Swap by swap through a minibinder for a PEGA domain-containing protein

The target was a PEGA domain-containing protein from Streptosporangiaceae, possibly just one domain of it.

Target sequence: MPSLTIALEEGFSGEQVRILLDGEVVFDQADVRTRMQLGMARMLTVEVSPGTHRIQVQVTPQGEPVEMEIDPATAPVVRVSRDVGGLSISASDAPPRYL

Starting binder, 87 residues: QFDLARPLDRRRVVYALFYGERQPDEPRYLRDPRVRRTADRFVALARRLGSSPEFMEALIEVVDVGEAEGEDAFLDALEALIDRLEQ

Computed backbone of the complex, before any changes:
């Protein structure tokens, strides 16, 4: 089965973050915070069926959710960051690099 | 930013994992043989493992230990991580 890598990267300061994949919760953690030594807060891998999937990322207490469609065959790495304008999300085939 | 062929830069990567964005005055442990050996091993491990989720989540825990418990605890946790993942 193909895999998606999901990285929560910059701008997290202790929020609750919830990630849904095709409407199912795959991550739901409090105290998500970016370690500035790494530029990363959390990273996970989810195994998925081939084809397009829909990812949604929610933050609490404040911020609009973001969502996108993802095909792991072409873009298996999803990156999520947060700034004053809210969440941003992108997907690519570029491997994550934090060191 | 770092040239990992240079031994001092390997130690500076380890230093950055503990101190973050602090600019060096050279911390005393950068000349410590423990730090030198740890840095060489860590860089070799990181080149082999890349940014795998298992490795990155374990590294977050090492960083957290350093923030909570200080430099000696950071080095102990980093060495334990390296010991675990080298084989």
């Amino acid at each position: 089965m193909p895999s998606l890598t999901i990285a929560l990267e910059e701008g997290f300061s202790g929020e609750q973050v919830r990630i849904l994949l095709d409407g199912e919760v795959v991550f739901d953690q409090a105290d998500v915070r970016t370690r500035m030594q790494l530029g990363m807060a959390r990273m996970l891998t989810v195994e998925v069926s081939p084809g397009t999937h829909r990812i949604q990322v929610q933050v609490t207490p404040q911020g609009e959710p973001v969502e996108m469609e993802i095909d792991p065959a072409t873009a298996p790495v999803v990156r999520v960051s947060r700034d004053v304008g809210g969440l941003s999300i992108s997907a690519s085939d570029a491997p994550p690099r934090y060191l | 930013q770092f040239d990992l062929a240079r031994p001092l830069d390997r130690r500076r990567v380890v230093y950055a994992l503990f101190y973050g964005e602090r600019q060096p005055d050279e911390p005393r442990y950068l000349r410590d043989p423990r730090v030198r050996r740890t840095a060489d091993r860590f860089v070799a491990l990181a080149r082999r493992l890349g940014s795998s989720p298992e490795f990155m989540e374990a590294l977050i825990e090492v960083v957290d230990v350093g923030e909570a418990e200080g430099e000696d605890a950071f080095l102990d946790a980093l060495e334990a991580l390296i010991d675990r993942l080298e084989q």

Every structure and outcome here reflects a computer prediction of the interface, and none was measured in a lab.

1. The first trial gave the binder asparagine in place of Ala16 and phenylalanine in place of Glu21. Ala16, in helix 1, grazed the target's Gln37, while Glu21, in a loop, had no lasting contact. Honestly, the mutant looked like a wash in the prediction, so the starting design remained the baseline, meaning the best design so far. Asn16 still only grazed Gln37, and Phe21 just brushed the target's Met36. Both positions were probably too peripheral to matter much.

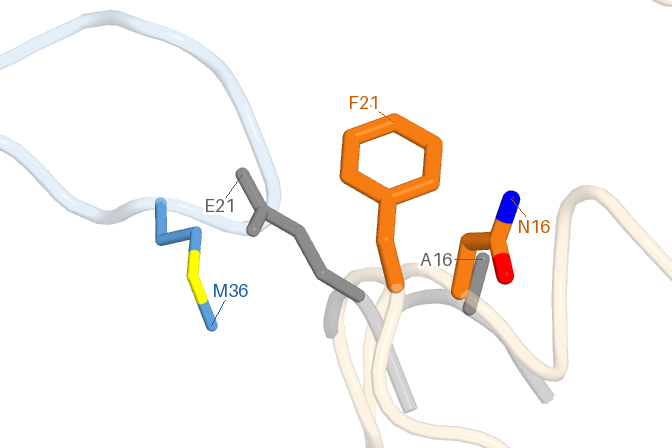
Asn16 and Phe21 replacing Ala16 and Glu21 near the target's Met36, with old side chains gray, new ones orange and target residues blue. In every panel, a dashed line is a polar contact in that particular model; the description keeps to bonds found in a majority of the models.

2. Next came glycine in place of Ser51 and phenylalanine in place of Met56. Ser51, in a loop, hydrogen-bonded to the target's Pro96 backbone and lay against Pro96 and Tyr98. Met56, in helix 4, rested on the target's Met40, Met43 and Tyr98. For this binder, the pair was predicted to hinder binding and was dropped. Phe56 additionally reached the target's Ala41 and Arg42, but Gly51 lost the hydrogen bond, as did the binder's Glu57 with the target's Met43 backbone. New contacts with Tyr98 apparently did not make up for this.

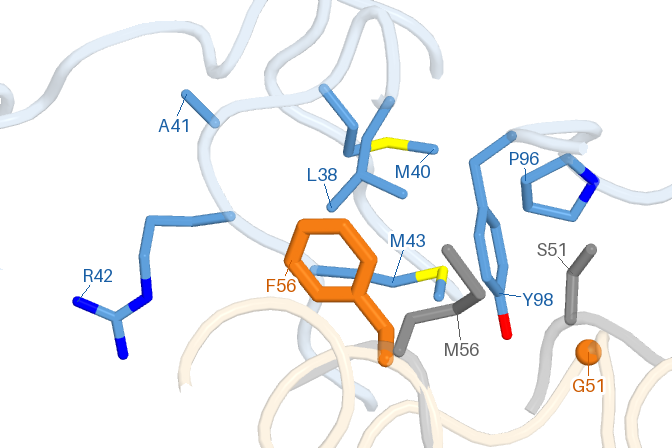
Phe56 and Gly51 replacing Met56 and Ser51, with the target's Met40, Met43, Pro96 and Tyr98.

3. This trial used methionine in place of the contact-free Glu21 and lysine in place of Ser51, the partner of the target's Pro96 and Tyr98. I would flag the computed result as probably looser than the baseline, and neither swap was kept. Met21 merely skimmed the target's Met36, while Lys51 moved to Pro95 and gave up the hydrogen bond. A positive charge near the target's Arg97 may also have been unwelcome.

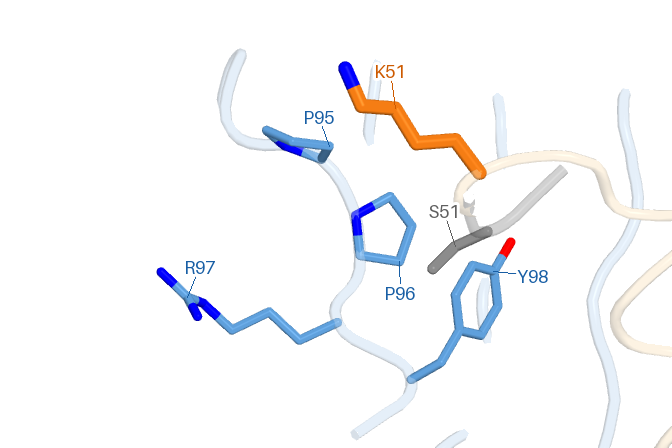
Lys51 replacing Ser51 beside the target's Pro95 to Tyr98.

4. The swaps were leucine in place of Phe42, in helix 3, and phenylalanine in place of Leu59, in helix 4. Both old residues touched the target's terminal Leu99, and Leu59 also met its Leu38. The prediction marked the pair as strongly affinity-reducing, so the baseline stood. Leu42 had no stable target contact, and Phe59 kept only Leu99. Moving the ring between these positions likely spoiled the hydrophobic fit around the two target leucines.

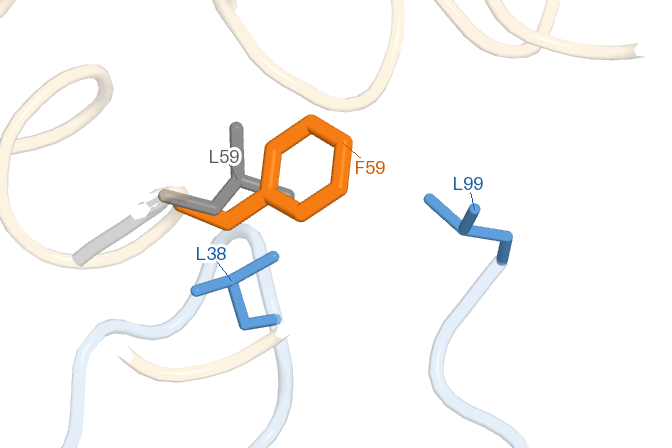
Phe59 replacing Leu59, with the target's Leu38 and Leu99.

5. Here the binder took serine in place of Ala16, which grazed the target's Gln37, and glutamate in place of Ser51, which bonded to its Pro96 backbone. This variant was predicted to be a stronger binder and became the baseline. Ser16 touched as little as alanine had. Glu51 lay against the target's Arg97 and Leu99 and hydrogen-bonded to the backbone of Tyr98 and Leu99. Its carboxylate, a good acceptor for backbone NH groups, seemed the likelier source of the gain, though it was never tried alone.

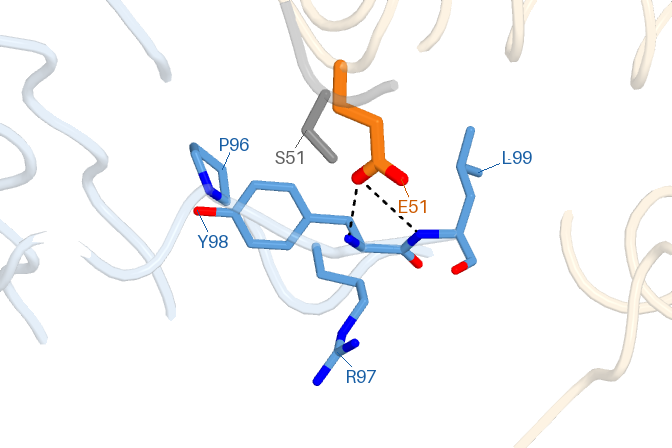
Glu51 replacing Ser51 along the target's Pro96 to Leu99.

6. The next trial had leucine in place of Ala46, in helix 3, and alanine in place of Pro53, in helix 4. Ala46 hardly reached the target's Leu99, and Pro53 sat on its Met43 and Leu44. Following these swaps, the target was expected to be bound better, and both joined the baseline. Leu46 now nestled against Leu99, while Ala53 kept proline's partners. Extra hydrophobic cover for Leu99 was a plausible reason, but Ala53 could have contributed too.

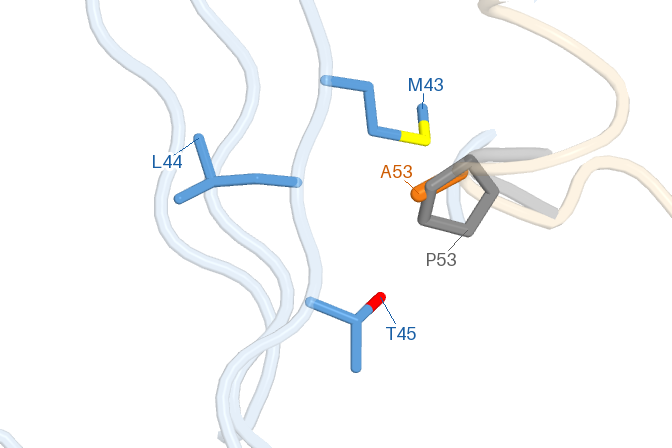
Ala53 replacing Pro53 against the target's Met43, Leu44 and Thr45.

7. This one put lysine in place of Arg22, a loop residue brushing the target's Met36, and valine in place of Ile60, which rested on its Arg35 and Met40 from helix 4. In the model it looked like a wash, and the baseline was unchanged. Lys22 fell out of contact and the shorter Val60 kept only Arg35, suggesting that neither lost contact carried much weight.

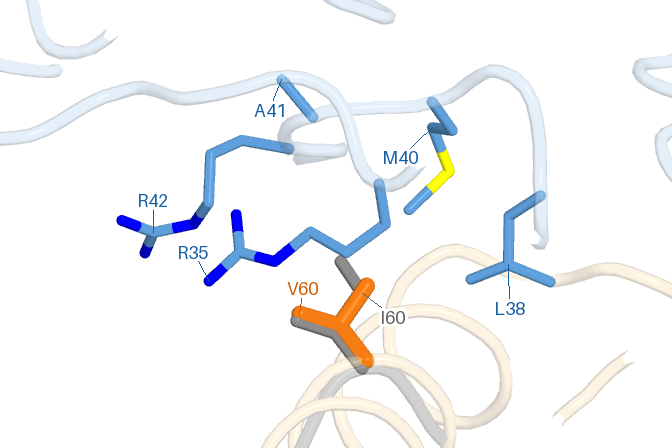
Val60 replacing Ile60, with the target's Arg35, Leu38 and Met40.

8. Helix 4 received alanine in place of Val63 and valine in place of Asp64. Val63 fitted against the target's Arg35, Gln37 and Leu38, and Asp64 formed salt bridges with its Arg33 and Arg35. The pair was predicted to hinder binding badly and was discarded. Ala63 only grazed Gln37, and Val64 leaned on Arg35 without pairing its charge. The binder's Glu67 switched its salt bridge from Arg33 to Arg35. Lost packing and an abandoned Arg33 probably both hurt.

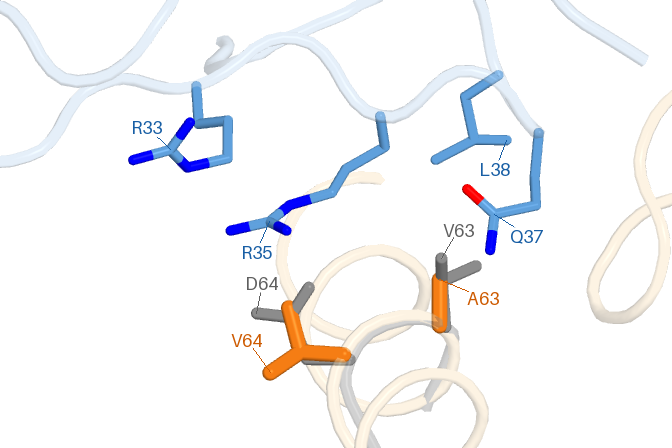
Ala63 and Val64 replacing Val63 and Asp64, facing the target's Arg33, Arg35, Gln37 and Leu38.

9. Valine in place of Asp64, the partner of the target's Arg33 and Arg35, came again, now with isoleucine in place of Leu17, which touched its Leu38 from helix 1. The prediction flagged this as probably looser than the baseline, which stayed. Ile17 traded Leu38 for the target's Leu99, and the binder's Glu67 again left Arg33 for Arg35. The drop was smaller than in trial 8, hinting that Val63 had mattered there.

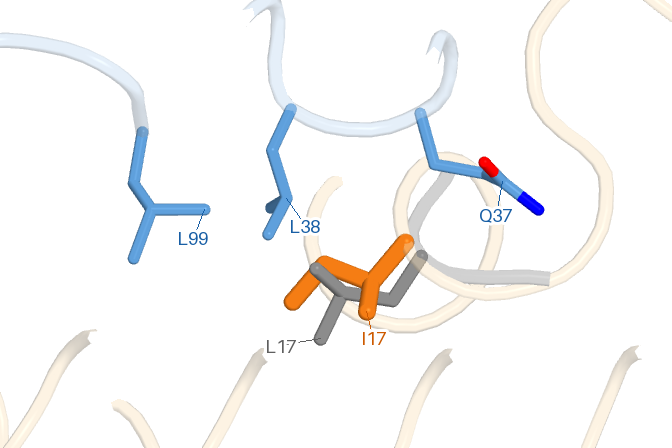
Ile17 replacing Leu17 near the target's Gln37, Leu38 and Leu99.

10. The binder got tryptophan in place of Arg22, which brushed the target's Met36, and tyrosine in place of Ala53, which sat on its Met43 and Leu44. The computed verdict was sharply affinity-reducing, and both were rejected. Trp22 made no lasting contact and Tyr53 kept alanine's partners, so the contacts did not explain the drop. My guess was that tyrosine was too bulky to sit against that target strand.

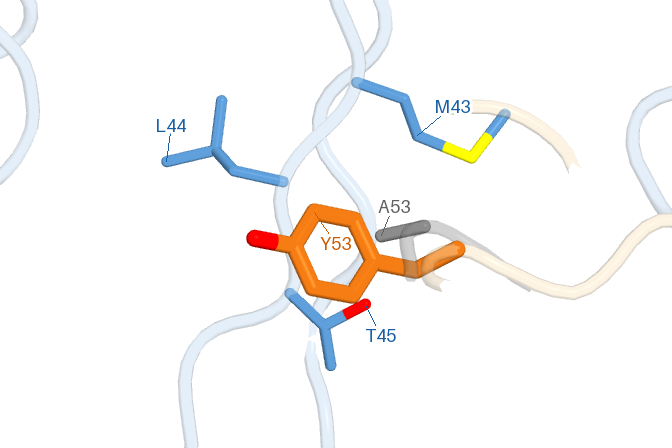
Tyr53 replacing Ala53 beside the target's Met43, Leu44 and Thr45.

11. These swaps were tyrosine in place of Phe2, whose backbone hydrogen-bonded to the target's Arg97, and glutamine in place of Glu57. Glu57 lay along the target's Arg42, formed a salt bridge with it and bonded to the Met43 backbone. The variant was modelled as an about equally effective binder and was not adopted. Tyr2 lost its contact, while Gln57 kept everything but the salt bridge. That charge pair was apparently dispensable.

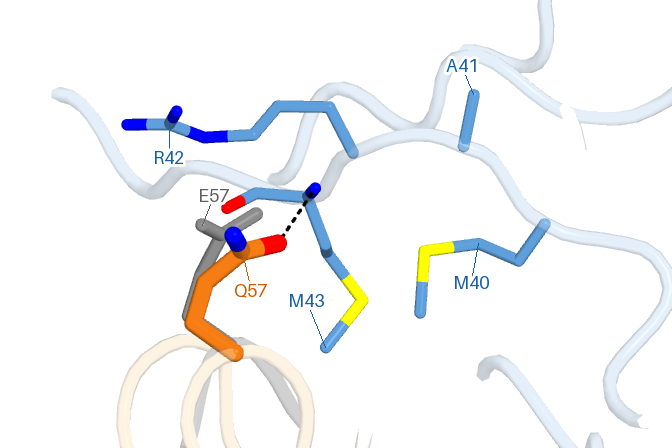
Gln57 replacing Glu57, with the target's Met40 to Met43.

12. Then came aspartate in place of Glu57, which engaged the target's Arg42 and Met43, and methionine in place of Asp64, which bridged its Arg33 and Arg35. With these, the target was expected to be bound far worse, so the baseline held. Asp57 retained only its salt bridge, and Met64 simply lay on Arg35. The binder's Glu67 again deserted Arg33, and its Val63 lost the target's Leu38. The echo of trials 8 and 9 pointed toward the missing Asp64.

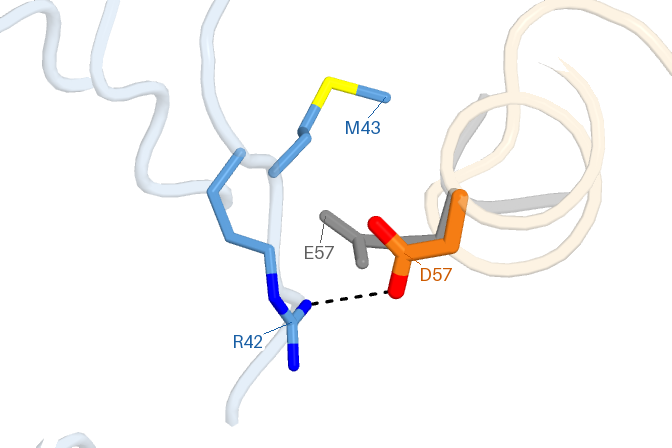
Asp57 replacing Glu57 next to the target's Arg42 and Met43.

13. This trial paired leucine in place of Glu57, the partner of the target's Arg42 and Met43, with phenylalanine in place of Val63, which met its Arg35, Gln37 and Leu38. Honestly, the predicted complex looked like a big step backward, and it was set aside. Leu57 kept only nonpolar contact with Arg42. Phe63 had valine's partners, but the binder's Leu17 lost Leu38 and its Glu67 lost a hydrogen bond to Gln37. The ring may have crowded its neighbours.

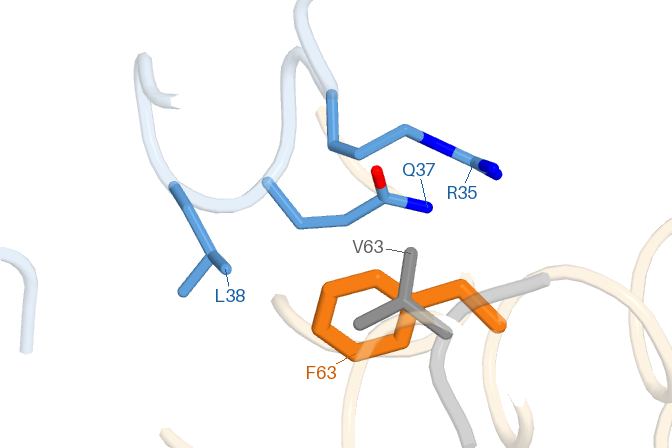
Phe63 replacing Val63 among the target's Arg35, Gln37 and Leu38.

14. The binder took glutamate in place of Gln1, which touched and hydrogen-bonded to the target's Arg97, and threonine in place of Glu57, which held its Arg42 and Met43. The pair was predicted to be roughly binding-neutral and was not carried forward. Glu1 lost contact, and Thr57 only skimmed Met43. Shedding so much at little cost suggested that the other swaps, at 64 and 63, drove the losses in trials 12 and 13.

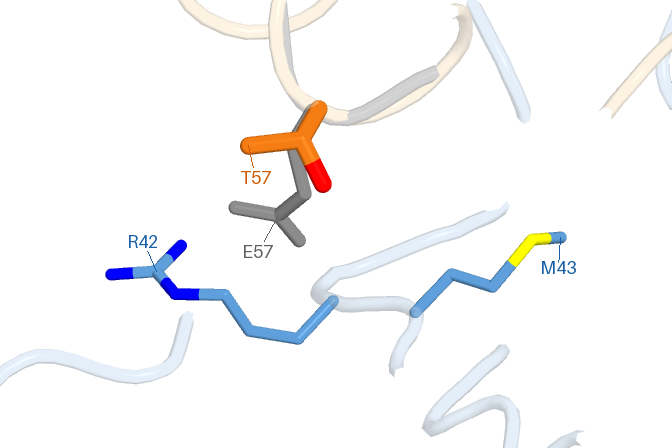
Thr57 replacing Glu57 near the target's Arg42 and Met43.

15. Here it was threonine in place of Leu17, which touched the target's Leu38, with tyrosine in place of Ala53, which rested on its Met43 and Leu44. The model flagged this as probably much looser than the baseline, and neither swap stayed. The smaller, polar Thr17 left Leu38 and only grazed the target's Gln37 and Leu99. Tyr53 again kept the same partners. A second large drop made it suspect, although Thr17 could have shared the blame.

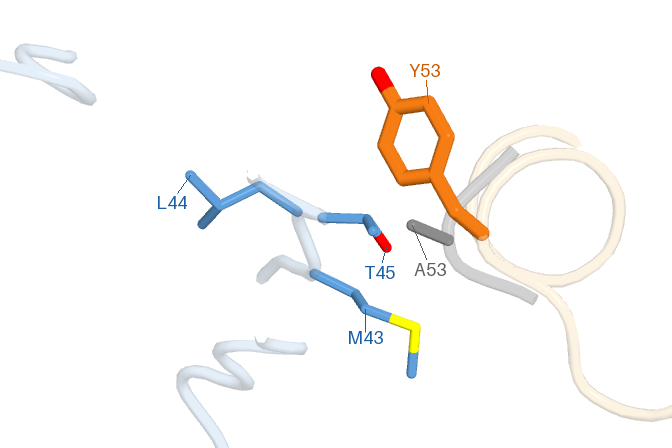
Tyr53 replacing Ala53, shown with the target's Met43, Leu44 and Thr45.

16. The swaps were tyrosine in place of Leu17 and leucine in place of Phe42, residues that contacted the target's Leu38 and Leu99 respectively. They were computed to be strongly affinity-reducing and were dropped. Tyr17 merely brushed the target's Gln37, and Leu42 was out of contact, as in trial 4. Each target leucine lost a hydrophobic partner, which likely explained the result.

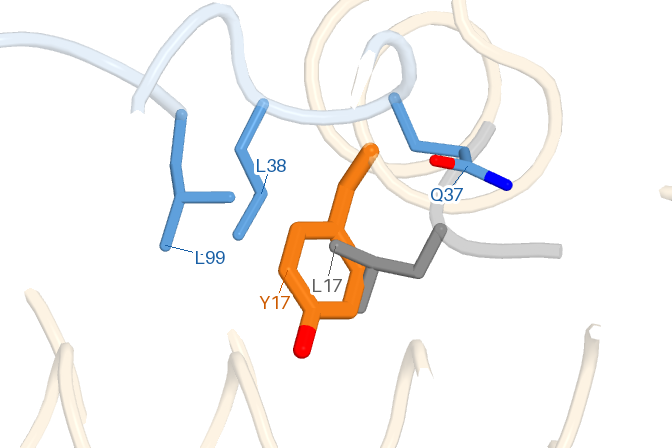
Tyr17 replacing Leu17, with the target's Gln37, Leu38 and Leu99.

17. This trial used methionine in place of Phe2, whose backbone bonded to the target's Arg97, and leucine in place of Ala53, which sat on its Met43 and Leu44. The variant was predicted to be a weaker binder, so the baseline remained. Met2 lost contact, something tolerated in trial 11. Leu53 kept its partners, but the binder's Glu57 lost its packing on the target's Arg42 and its bond to Met43. Since trial 14 tolerated similar losses, I read these as a sign of crowding at 53.

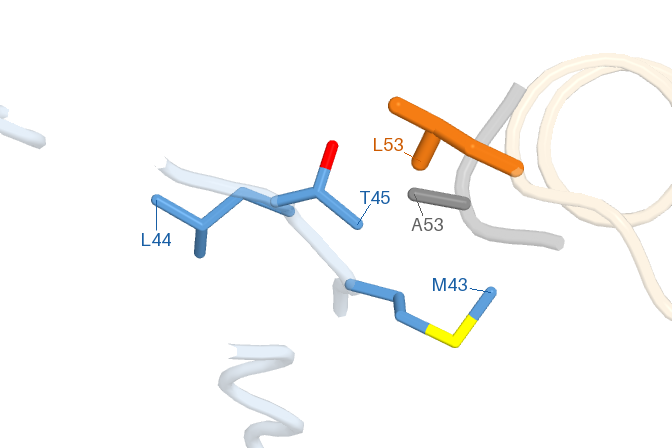
Leu53 replacing Ala53 against the target's Met43, Leu44 and Thr45.

The overall best came from trial 6 and carried Ser16, Leu46, Glu51 and Ala53. It was predicted to bind better than the start, with a confidently modelled interface.

Final binder: QFDLARPLDRRRVVYSLFYGERQPDEPRYLRDPRVRRTADRFVALLRRLGESAEFMEALIEVVDVGEAEGEDAFLDALEALIDRLEQ

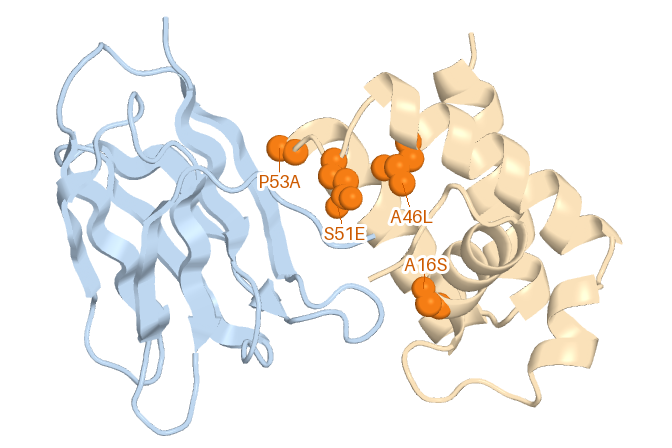
The whole final complex, with the target pale blue, the binder pale orange and side chains that differ from the start as orange spheres.

So what did this target want? Swaps always came in pairs, so each preference is an inference. The predictions favored hydrophobic cover for the target's two leucines, with the binder's Phe42 and Leu46 on Leu99, and its Leu17 and medium-sized Val63 on Leu38. They also favored acidic binder residues: Glu51 for the backbone of the target's tail, and Asp64, backed by Glu67, for its Arg33 and Arg35. Along the target's Met43 and Leu44, they preferred a compact residue at binder position 53, with Met56 retained nearby.

Binder positions 1, 2, 16 and 21 appeared forgiving, as did glutamine or threonine at 57 and valine at 60. The predictions argued against hydrophobic replacements for Asp64, bulk at 53, alanine or phenylalanine at 63, glycine or lysine at 51, and giving up Leu17 or Phe42. Designs with new aromatic rings at 56 or 59 also fared worse in the models.